# Side-chain swaps in a minibinder against a Bacteroidota peptidase A2 domain

A tyrosine on a helix of the target, a peptidase A2 domain-containing protein from Bacteroidota, lay beside a histidine and a cluster of aliphatic side chains. From there the site extended across hydrophobic strands to more polar loops. The starting design was a 63-residue minibinder with two helices joined by a loop.

Target sequence: MAKIPVELIELEHHNYHLLVQGKFEDGEKGYWIIDTGASKTVFDKKLEQYYTLVEPASDEEYQSAGISEGMVETGVGELQAMAFGKLKIKAQKVALINLEHVNEIYRKYRDVRICGLLGSDLLKKYQCVIDYKYETISFSRPRK

Starting binder: MLEEAREIARGYEREVMAELKPIRESGSGIPMTEAEIEAIASKLFRFYLSALIAVAEKEEKQQ

Structure prediction before any mutation:
């Protein structure tokens, strides 16, 4: 089990968000917006060093459709293993979105990188407990 | 200002939905319903709008 701080932030009146810091294998840090209302975890497509694109179902599909390689994007990456405190989450498939706009504005408020939304898929898998009283989140190893 | 921020954030929400919609319809291994896509886009809309407003308020105080 790993228990780490969450940041409870109020960016506008009564609009609260929770951020948690993760650490990539290269030691760089990224902040995740905790989103219990999202079933799927999402990652910034611009952070190409931390994921590999998941390939199209078939190379023939690309060739027979007359689609260039650059136009056949699955929108899915395999995110490298990363740490939340002492607990390392395994490489996982994540949906990719552009967070450039979010980061351009958020860095004017605080100089950190928002790297994704942490969704219920991972929150459930790692048996997370979100504690508003102590402002912490805990991660535990998946059940067998 | 608030109306402008809301309009900018709604543009971003639409962009997120457009990025996620092909994943919903592909065999890529992350199936998402329309409701799941909307939930993600809505959260990002709210976060981005909040950040736009917070920065605009900060900049007004510095004038």
């Amino acid at each position: 089990m790993a228990k780490i701080p969450v940041e409870l932030i109020e960016l506008e009146h009564h609009n609260y968000h929770l951020l948690v810091q993760g650490k990539f294998e290269d030691g760089e840090k990224g902040y995740w917006i905790i989103d219990t209302g999202a079933s799927k975890t999402v990652f910034d497509k611009k952070l190409e060093q931390y994921y590999t694109l998941v390939e199209p179902a078939s190379d023939e599909e690309y060739q027979s459709a007359g689609i260039s390689e650059g136009m056949v994007e699955t929108g899915v990456g395999e995110l490298q293993a990363m740490a939340f405190g002492k607990l390392k989450i395994k490489a996982q498939k994540v949906a990719l979105i552009n967070l450039e706009h979010v980061n351009e504005i958020y860095r004017k408020y605080r100089d950190v990188r928002i790297c994704g939304l942490l969704g219920s898929d991972l929150l459930k898998k790692y048996q997370c407990v979100i504690d508003y009283k102590y402002e912490t989140i805990s991660f535990s190893r998946p059940r067998k | 200002m608030l109306e402008e921020a809301r309009e900018i954030a709604r543009g971003y929400e639409r962009e997120v939905m457009a990025e996620l919609k092909p994943i919903r319809e592909s065999g890529s291994g992350i199936p998402m319903t329309e409701a799941e896509i909307e939930a993600i886009a809505s959260k990002l809309f709210r976060f981005y709008l909040s950040a736009l407003i917070a920065v605009a308020e900060k900049e007004e105080k510095q004038q």

All structures and outcomes were computed, and none was measured experimentally. Each variant was made from, and compared with, the current lead, meaning the best design up to that point. All swaps were in the binder.

## 1. Glu19→Asp + Leu20→Glu + Glu36→Leu

These swaps gave a large predicted loss, and the variant could not be placed reliably. Glu19 and Glu36 had formed salt bridges with target Lys45 and Lys40, respectively, while Leu20 lay against target Ile97. Putting a charge beside that isoleucine, or removing one beside Lys40, may have contributed.

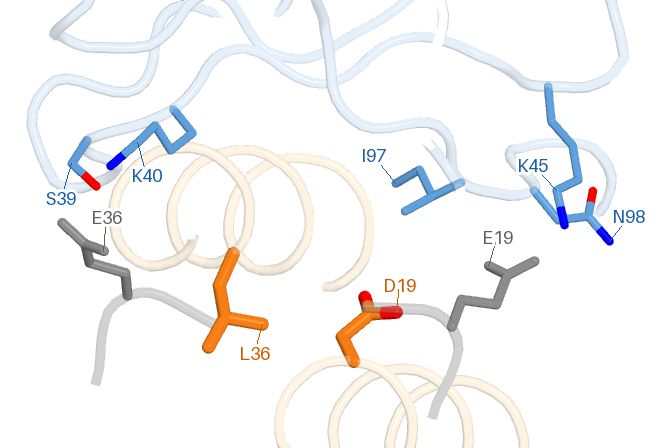
Glu19→Asp and Glu36→Leu are overlaid on the earlier pose near target Ser39, Lys40, Lys45, Ile97 and Asn98, with old side chains gray, new ones orange and target residues blue. In every panel, a dashed line is a polar contact in that particular model; only those that persist from model to model count as bonds in the text.

## 2. Ile40→Tyr + Ser50→Tyr + Leu52→Trp + Ile53→Arg

The predicted loss was again large, with no dependable binding mode. Ile40 had rested on target Val42 and Leu117, Ser50 had hydrogen-bonded to target Glu12 and Asn15, and Leu52 had met target Ile105. Three bulky aromatics probably crowded this face of the second helix.

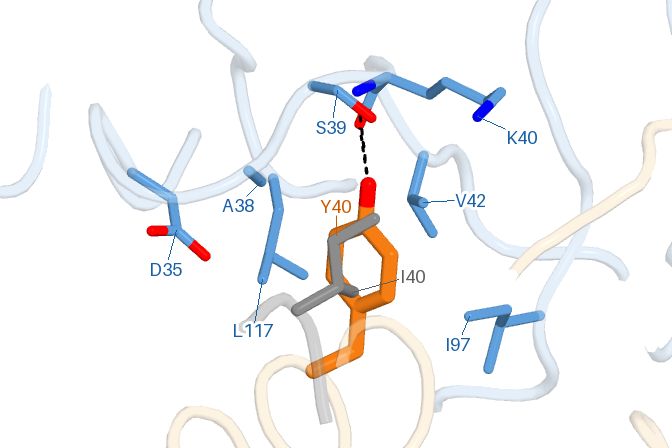
Ile40→Tyr is shown with target Ala38, Val42, Ile97 and Leu117.

## 3. Ile30→Val + Ser50→Asp + Ala51→Arg

A large predicted loss followed. In the loop, the shorter Val30 kept target Val76 and Lys93 but no longer reached Lys40 or Val94. Asp50 still made hydrogen bonds, and Arg51 spread from target Ile105 onto Leu11 and Tyr106. Binder Val55, however, lost target Ile105 and Lys108, suggesting that arginine wedged the helix away.

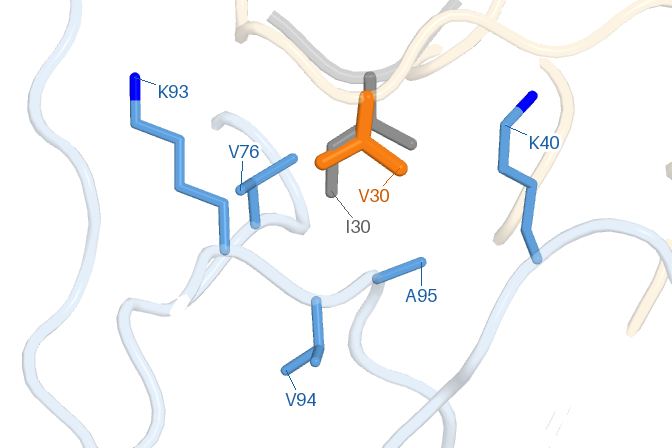
Ile30→Val is shown with target Lys40, Val76, Lys93, Val94 and Ala95.

## 4. Ala5→Leu + Tyr12→Phe + Ser28→Leu

This variant brought a predicted gain and became the current lead. Where Ser28 had only grazed the target, Leu28 settled against target Pro56 and Thr74 and hydrogen-bonded through its backbone to Lys93. Phe12 stayed on target His101 and Val102, giving up the tyrosine's bond to the Asn98 backbone, and Leu5 made no lasting contact. Extra nonpolar burial at the loop was a plausible cause, though no swap was tested alone.

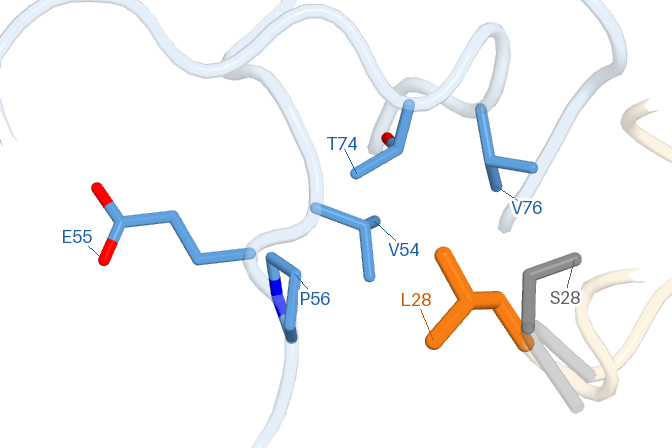
Ser28→Leu is shown with target Val54, Pro56, Thr74 and Val76.

## 5. Ile30→Phe + Phe47→Leu + Ser50→Ala

The result was a predicted loss. Phe47 had filled a largely hydrophobic target pocket, where Leu47 kept His17, Ile33 and Tyr106 but lost Leu11, Leu19, Val102 and Ile114. Ala50 lacked the hydroxyl for bonding to target Glu12 and Asn15, whereas Phe30 kept the partners of Ile30. An underfilled pocket and the missing hydrogen bonds were both possible causes.

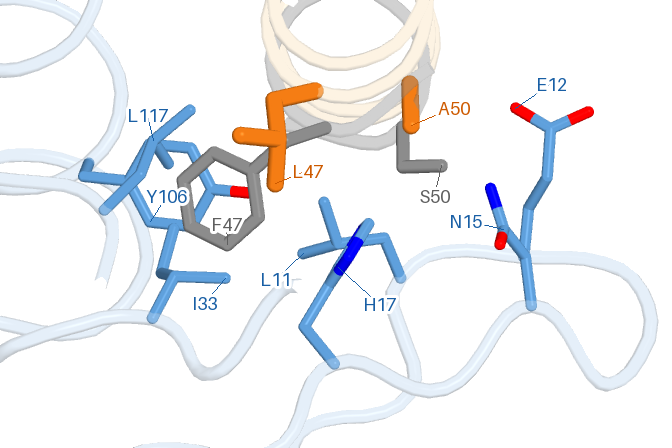
Phe47→Leu and Ser50→Ala are shown with target Glu12, Asn15, His17, Ile33 and Tyr106.

## 6. Met32→Tyr + Glu36→Gln + Ala51→Val + Lys58→Trp

Together these produced a large predicted loss and left the binder's position uncertain. Met32 and Glu36 had both engaged target Lys40, Ala51 had touched target Ile105, and Lys58 had bonded to the backbone of target Lys108. Neutralizing the Glu36 salt bridge or adding a branched side chain at position 51 could have disturbed the fit.

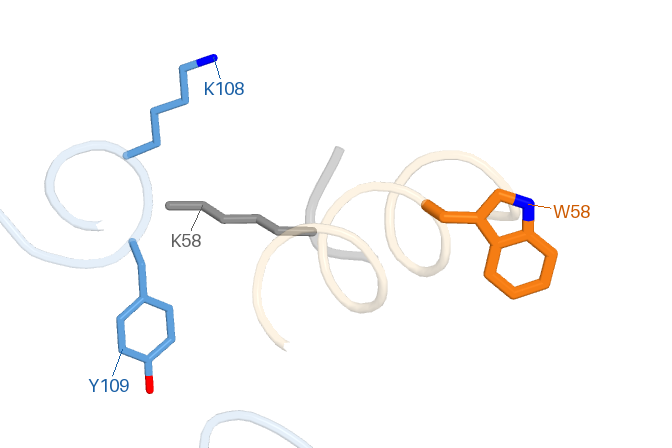
Lys58→Trp is overlaid on the earlier pose beside target Lys108 and Tyr109.

## 7. Ile8→Arg + Ala51→Gly + Glu57→Lys

The prediction was essentially unchanged, so the current lead stayed. The Ala51 methyl contact with target Ile105 disappeared, and the backbones of Gly51 and Phe47 now hydrogen-bonded to target Tyr106. Lost packing may have offset these bonds. Arg8 and Lys57 had little or no contact with the target.

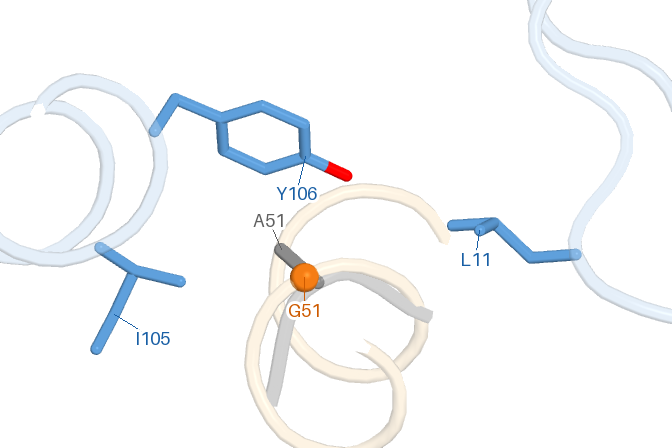
Ala51→Gly is shown with target Leu11, Ile105 and Tyr106.

## 8. Glu3→Pro + Ile8→Arg + Arg46→Ser + Phe47→Val

This combination led to a predicted loss. Like leucine before it, Val47 reached only His17, Ile33 and Tyr106 in the target pocket. A hydrogen bond from Ser46 to target Asn15 apparently did not make up for the missing ring. Pro3 and Arg8 stayed off the interface.

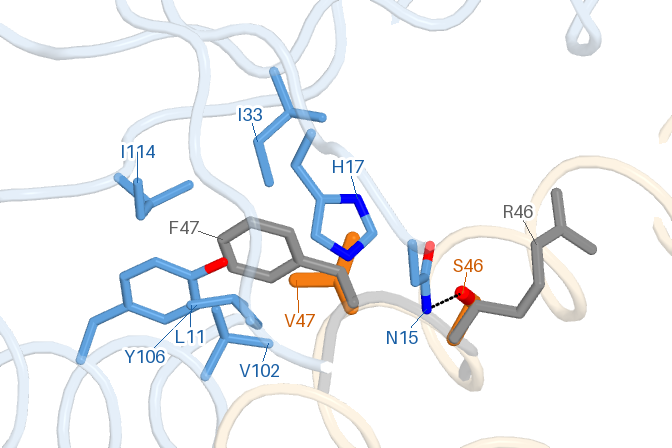
Phe47→Val and Arg46→Ser are shown with target Asn15, His17, Ile33, Val102, Tyr106 and Ile114.

## 9. Leu20→Val + Ser50→His + Ala51→Met

The variant suffered a large predicted loss. Val20 still met target Ile97, His50 bonded to target His17 in place of Glu12 and Asn15, and Met51 added target Leu11, Tyr106 and Tyr109. Yet Phe47 lost target Leu19, hinting that bulkier neighbors had shifted the ring in its pocket.

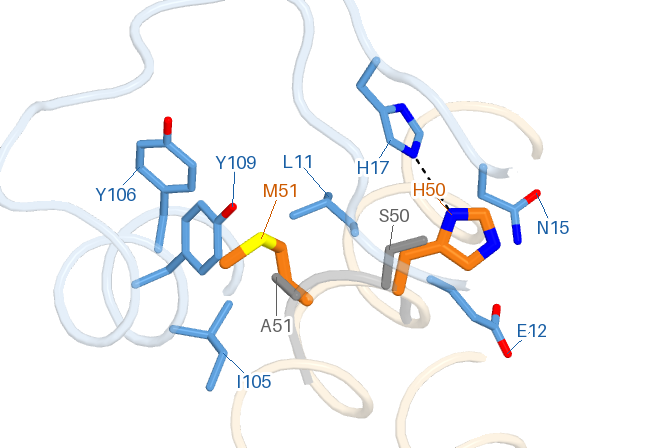
Ser50→His and Ala51→Met are shown with target Leu11, His17, Ile105, Tyr106 and Tyr109.

## 10. Phe12→Leu + Glu19→Ile + Leu28→Phe

The predicted loss was large, and no trustworthy complex emerged. Isoleucine could not reproduce the polar links from Glu19 to target Lys45 and Asn98. The other swaps reshaped side chains that had fitted target His101 and Val102 (Phe12) and Pro56 and Thr74 (Leu28), so the cause remained unresolved.

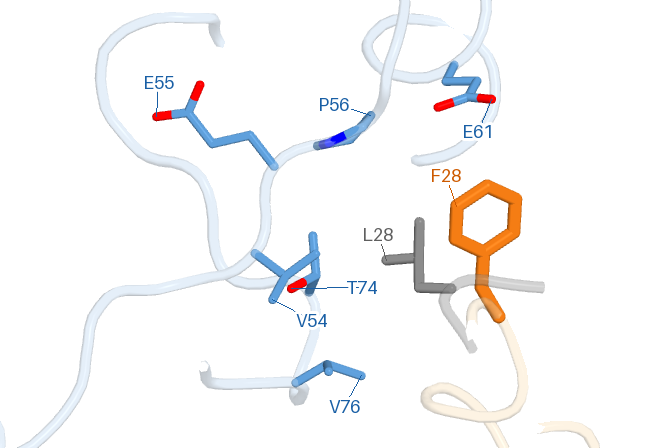
Leu28→Phe is overlaid on the earlier pose near target Val54, Pro56, Thr74 and Val76.

## 11. Pro22→Ala + Ala51→Gly + Lys58→Gln

A predicted gain made this the current lead. The Gly51 and Phe47 backbones again bonded to target Tyr106, while Gln58 gave up the bond to target Lys108. Because glycine had brought no net gain in variant 7, the accompanying swaps probably mattered. Ala22 had no stable target contact, but replacing proline may have steadied the first helix.

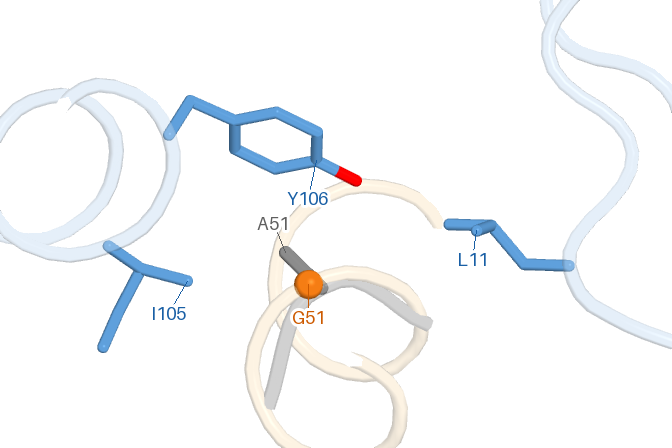
Ala51→Gly is shown beside target Leu11, Ile105 and Tyr106.

## 12. Glu15→Val + Glu19→Asp + Arg46→Glu

Neither gain nor loss was predicted, and the swaps were not kept. The shorter Asp19 lost the salt bridge to target Lys45 and the bond to Asn98, and only brushed Ile97, which suggested that these links were dispensable here. Positions 15 and 46 were peripheral before and after.

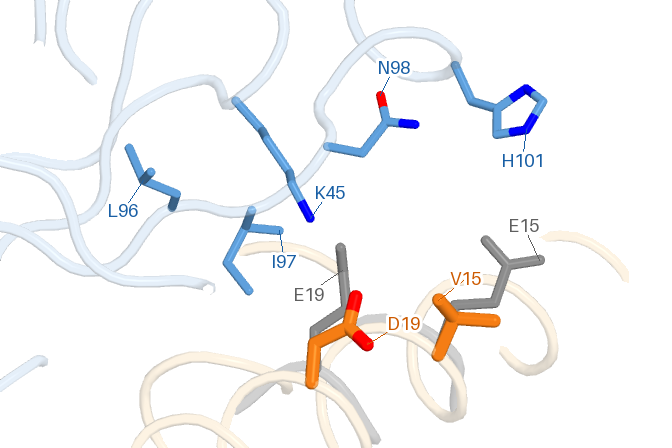
Glu19→Asp and Glu15→Val are shown with target Lys45, Ile97, Asn98 and His101.

## 13. Glu15→Phe + Arg46→Glu + Gly51→Ala

This variant was predicted to be about level with the current lead and did not replace it. Phe15 gained packing against target Asn98, as did Ala54 against target Leu11, but the backbone bonds to target Tyr106 vanished with alanine back at position 51. These changes may have cancelled out.

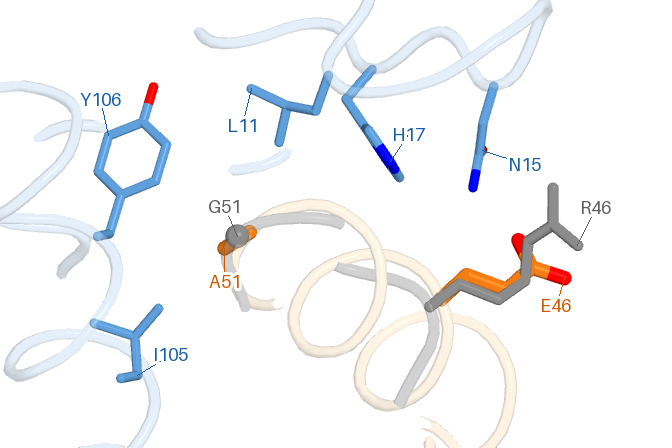
Gly51→Ala and Arg46→Glu are shown with target Leu11, Asn15, His17, Ile105 and Tyr106.

## 14. Met1→Gly + Gly11→Ala + Glu19→Gln + Arg24→Asp

These swaps yielded a predicted gain and were all carried forward. Gln19 retained target Ile97 and the bond to the Asn98 backbone, without the Lys45 salt bridge, and Ile30 regained target Lys93. The other swapped positions made no persistent contact, so the interface did not clearly explain the gain. Ala11 might have stabilized the first helix.

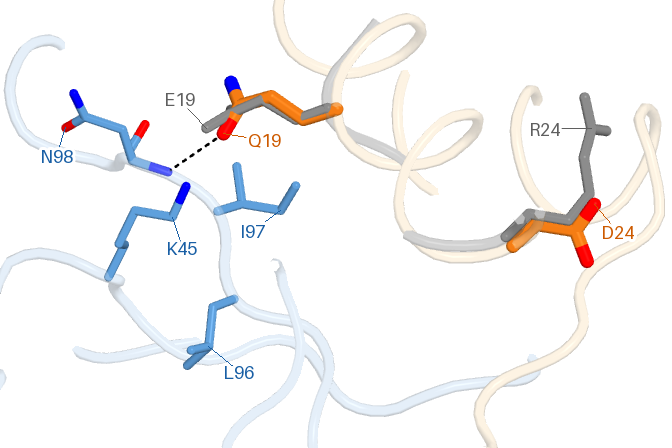
Glu19→Gln and Arg24→Asp are shown with target Lys45, Leu96, Ile97 and Asn98.

## 15. Lys43→Leu + Phe47→Thr + Leu52→Asp

A large predicted loss resulted, with no reliable placement. Lys43 had bonded to target His17 and lain along Asp35 and Leu117, Phe47 had filled the pocket, and Leu52 had covered target Ile105. Exchanging polar and nonpolar character at all three positions likely mismatched the surface.

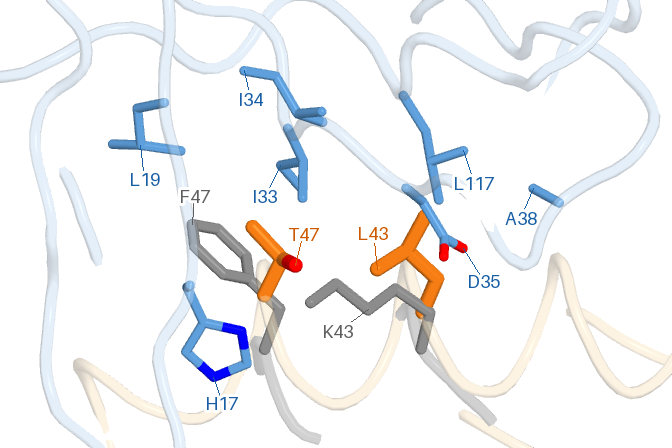
Phe47→Thr and Lys43→Leu are overlaid on the earlier pose near target His17, Leu19, Ile33, Asp35 and Leu117.

## 16. Phe12→Leu + Ile30→Leu + Gly51→Gln

The outcome was a predicted loss. Leu30 kept the partners of Ile30, but Leu12 scarcely reached target Val102. Gln51 pressed against target Ile105 and Tyr106, and the backbone bonds to that tyrosine disappeared, consistent with there being little room at position 51.

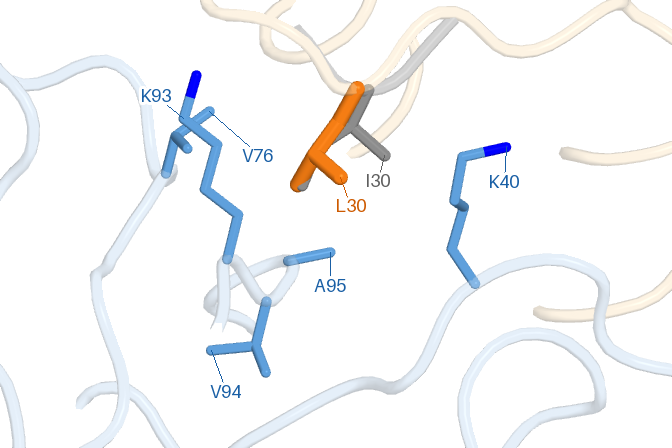
Ile30→Leu is shown with target Lys40, Val76, Lys93, Val94 and Ala95.

## 17. Phe12→Tyr + Gln19→Trp + Val55→Pro

This set incurred a large predicted loss. Trp19 left target Ile97 and Asn98 for Glu73 and Thr74, perhaps displacing binder Leu28, which lost target Thr74 and Val76. Tyr12 moved from target Val102 to His101. Pro55 surrendered most of the packing against target Lys108 and Tyr109 and may have distorted the second helix.

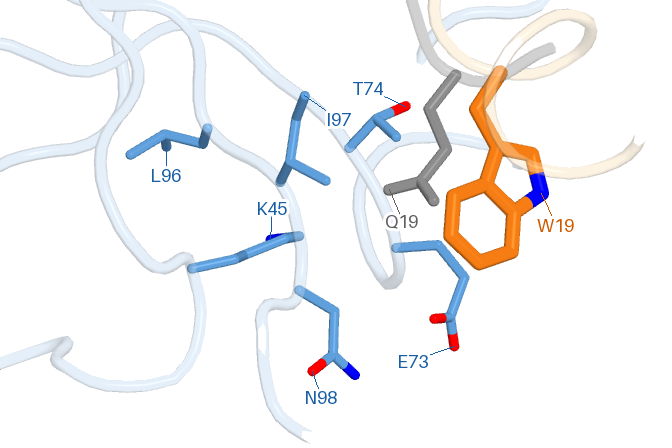
Gln19→Trp is shown with target Glu73, Thr74, Ile97 and Asn98.

## The final design and what the predictions favored

Variant 14 was the best overall, combining its own swaps with those of variants 4 and 11. It showed a large predicted gain over the start and a confidently modelled interface.

Final binder: GLEELREIARAFEREVMAQLKAIDESGLGIPMTEAEIEAIASKLFRFYLSGLIAVAEQEEKQQ

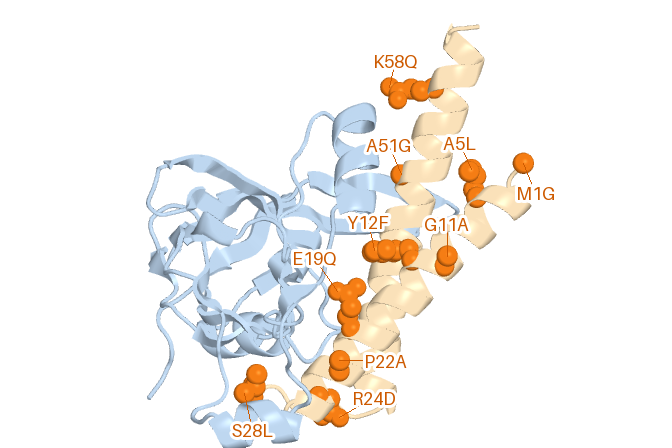
The final complex is shown with the target pale blue, the binder pale orange and side chains that differ from the start as orange spheres.

Because swaps always came in groups, preferences at single positions remained inferences. On the binder's second helix, the predictions favored the aromatic Phe47 in the pocket lined by target His17, Leu19, Ile33, Val102, Tyr106 and Ile114. Nearby they favored small residues: serine at 50, and glycine or alanine at 51, with glycine allowing backbone bonds to target Tyr106. Binder Ile40, Leu44, Tyr48, Leu52 and Val55 supplied the surrounding packing, while Glu36 and Lys43 made polar links to target Ser39 and His17.

In the loop, the favored designs placed the aliphatic Leu28 and Ile30 around target Val76. On the first helix they set Phe12 against target Val102, and Val16 and Leu20 against target Ile97, with a polar residue at 19 that did not need a charge.

The changes to avoid, all of which accompanied predicted losses, were shrinking Phe47, enlarging Ser50, going beyond alanine at 51, charging positions 20 or 52, making positions 19, 36 or 43 hydrophobic, and putting proline at 55.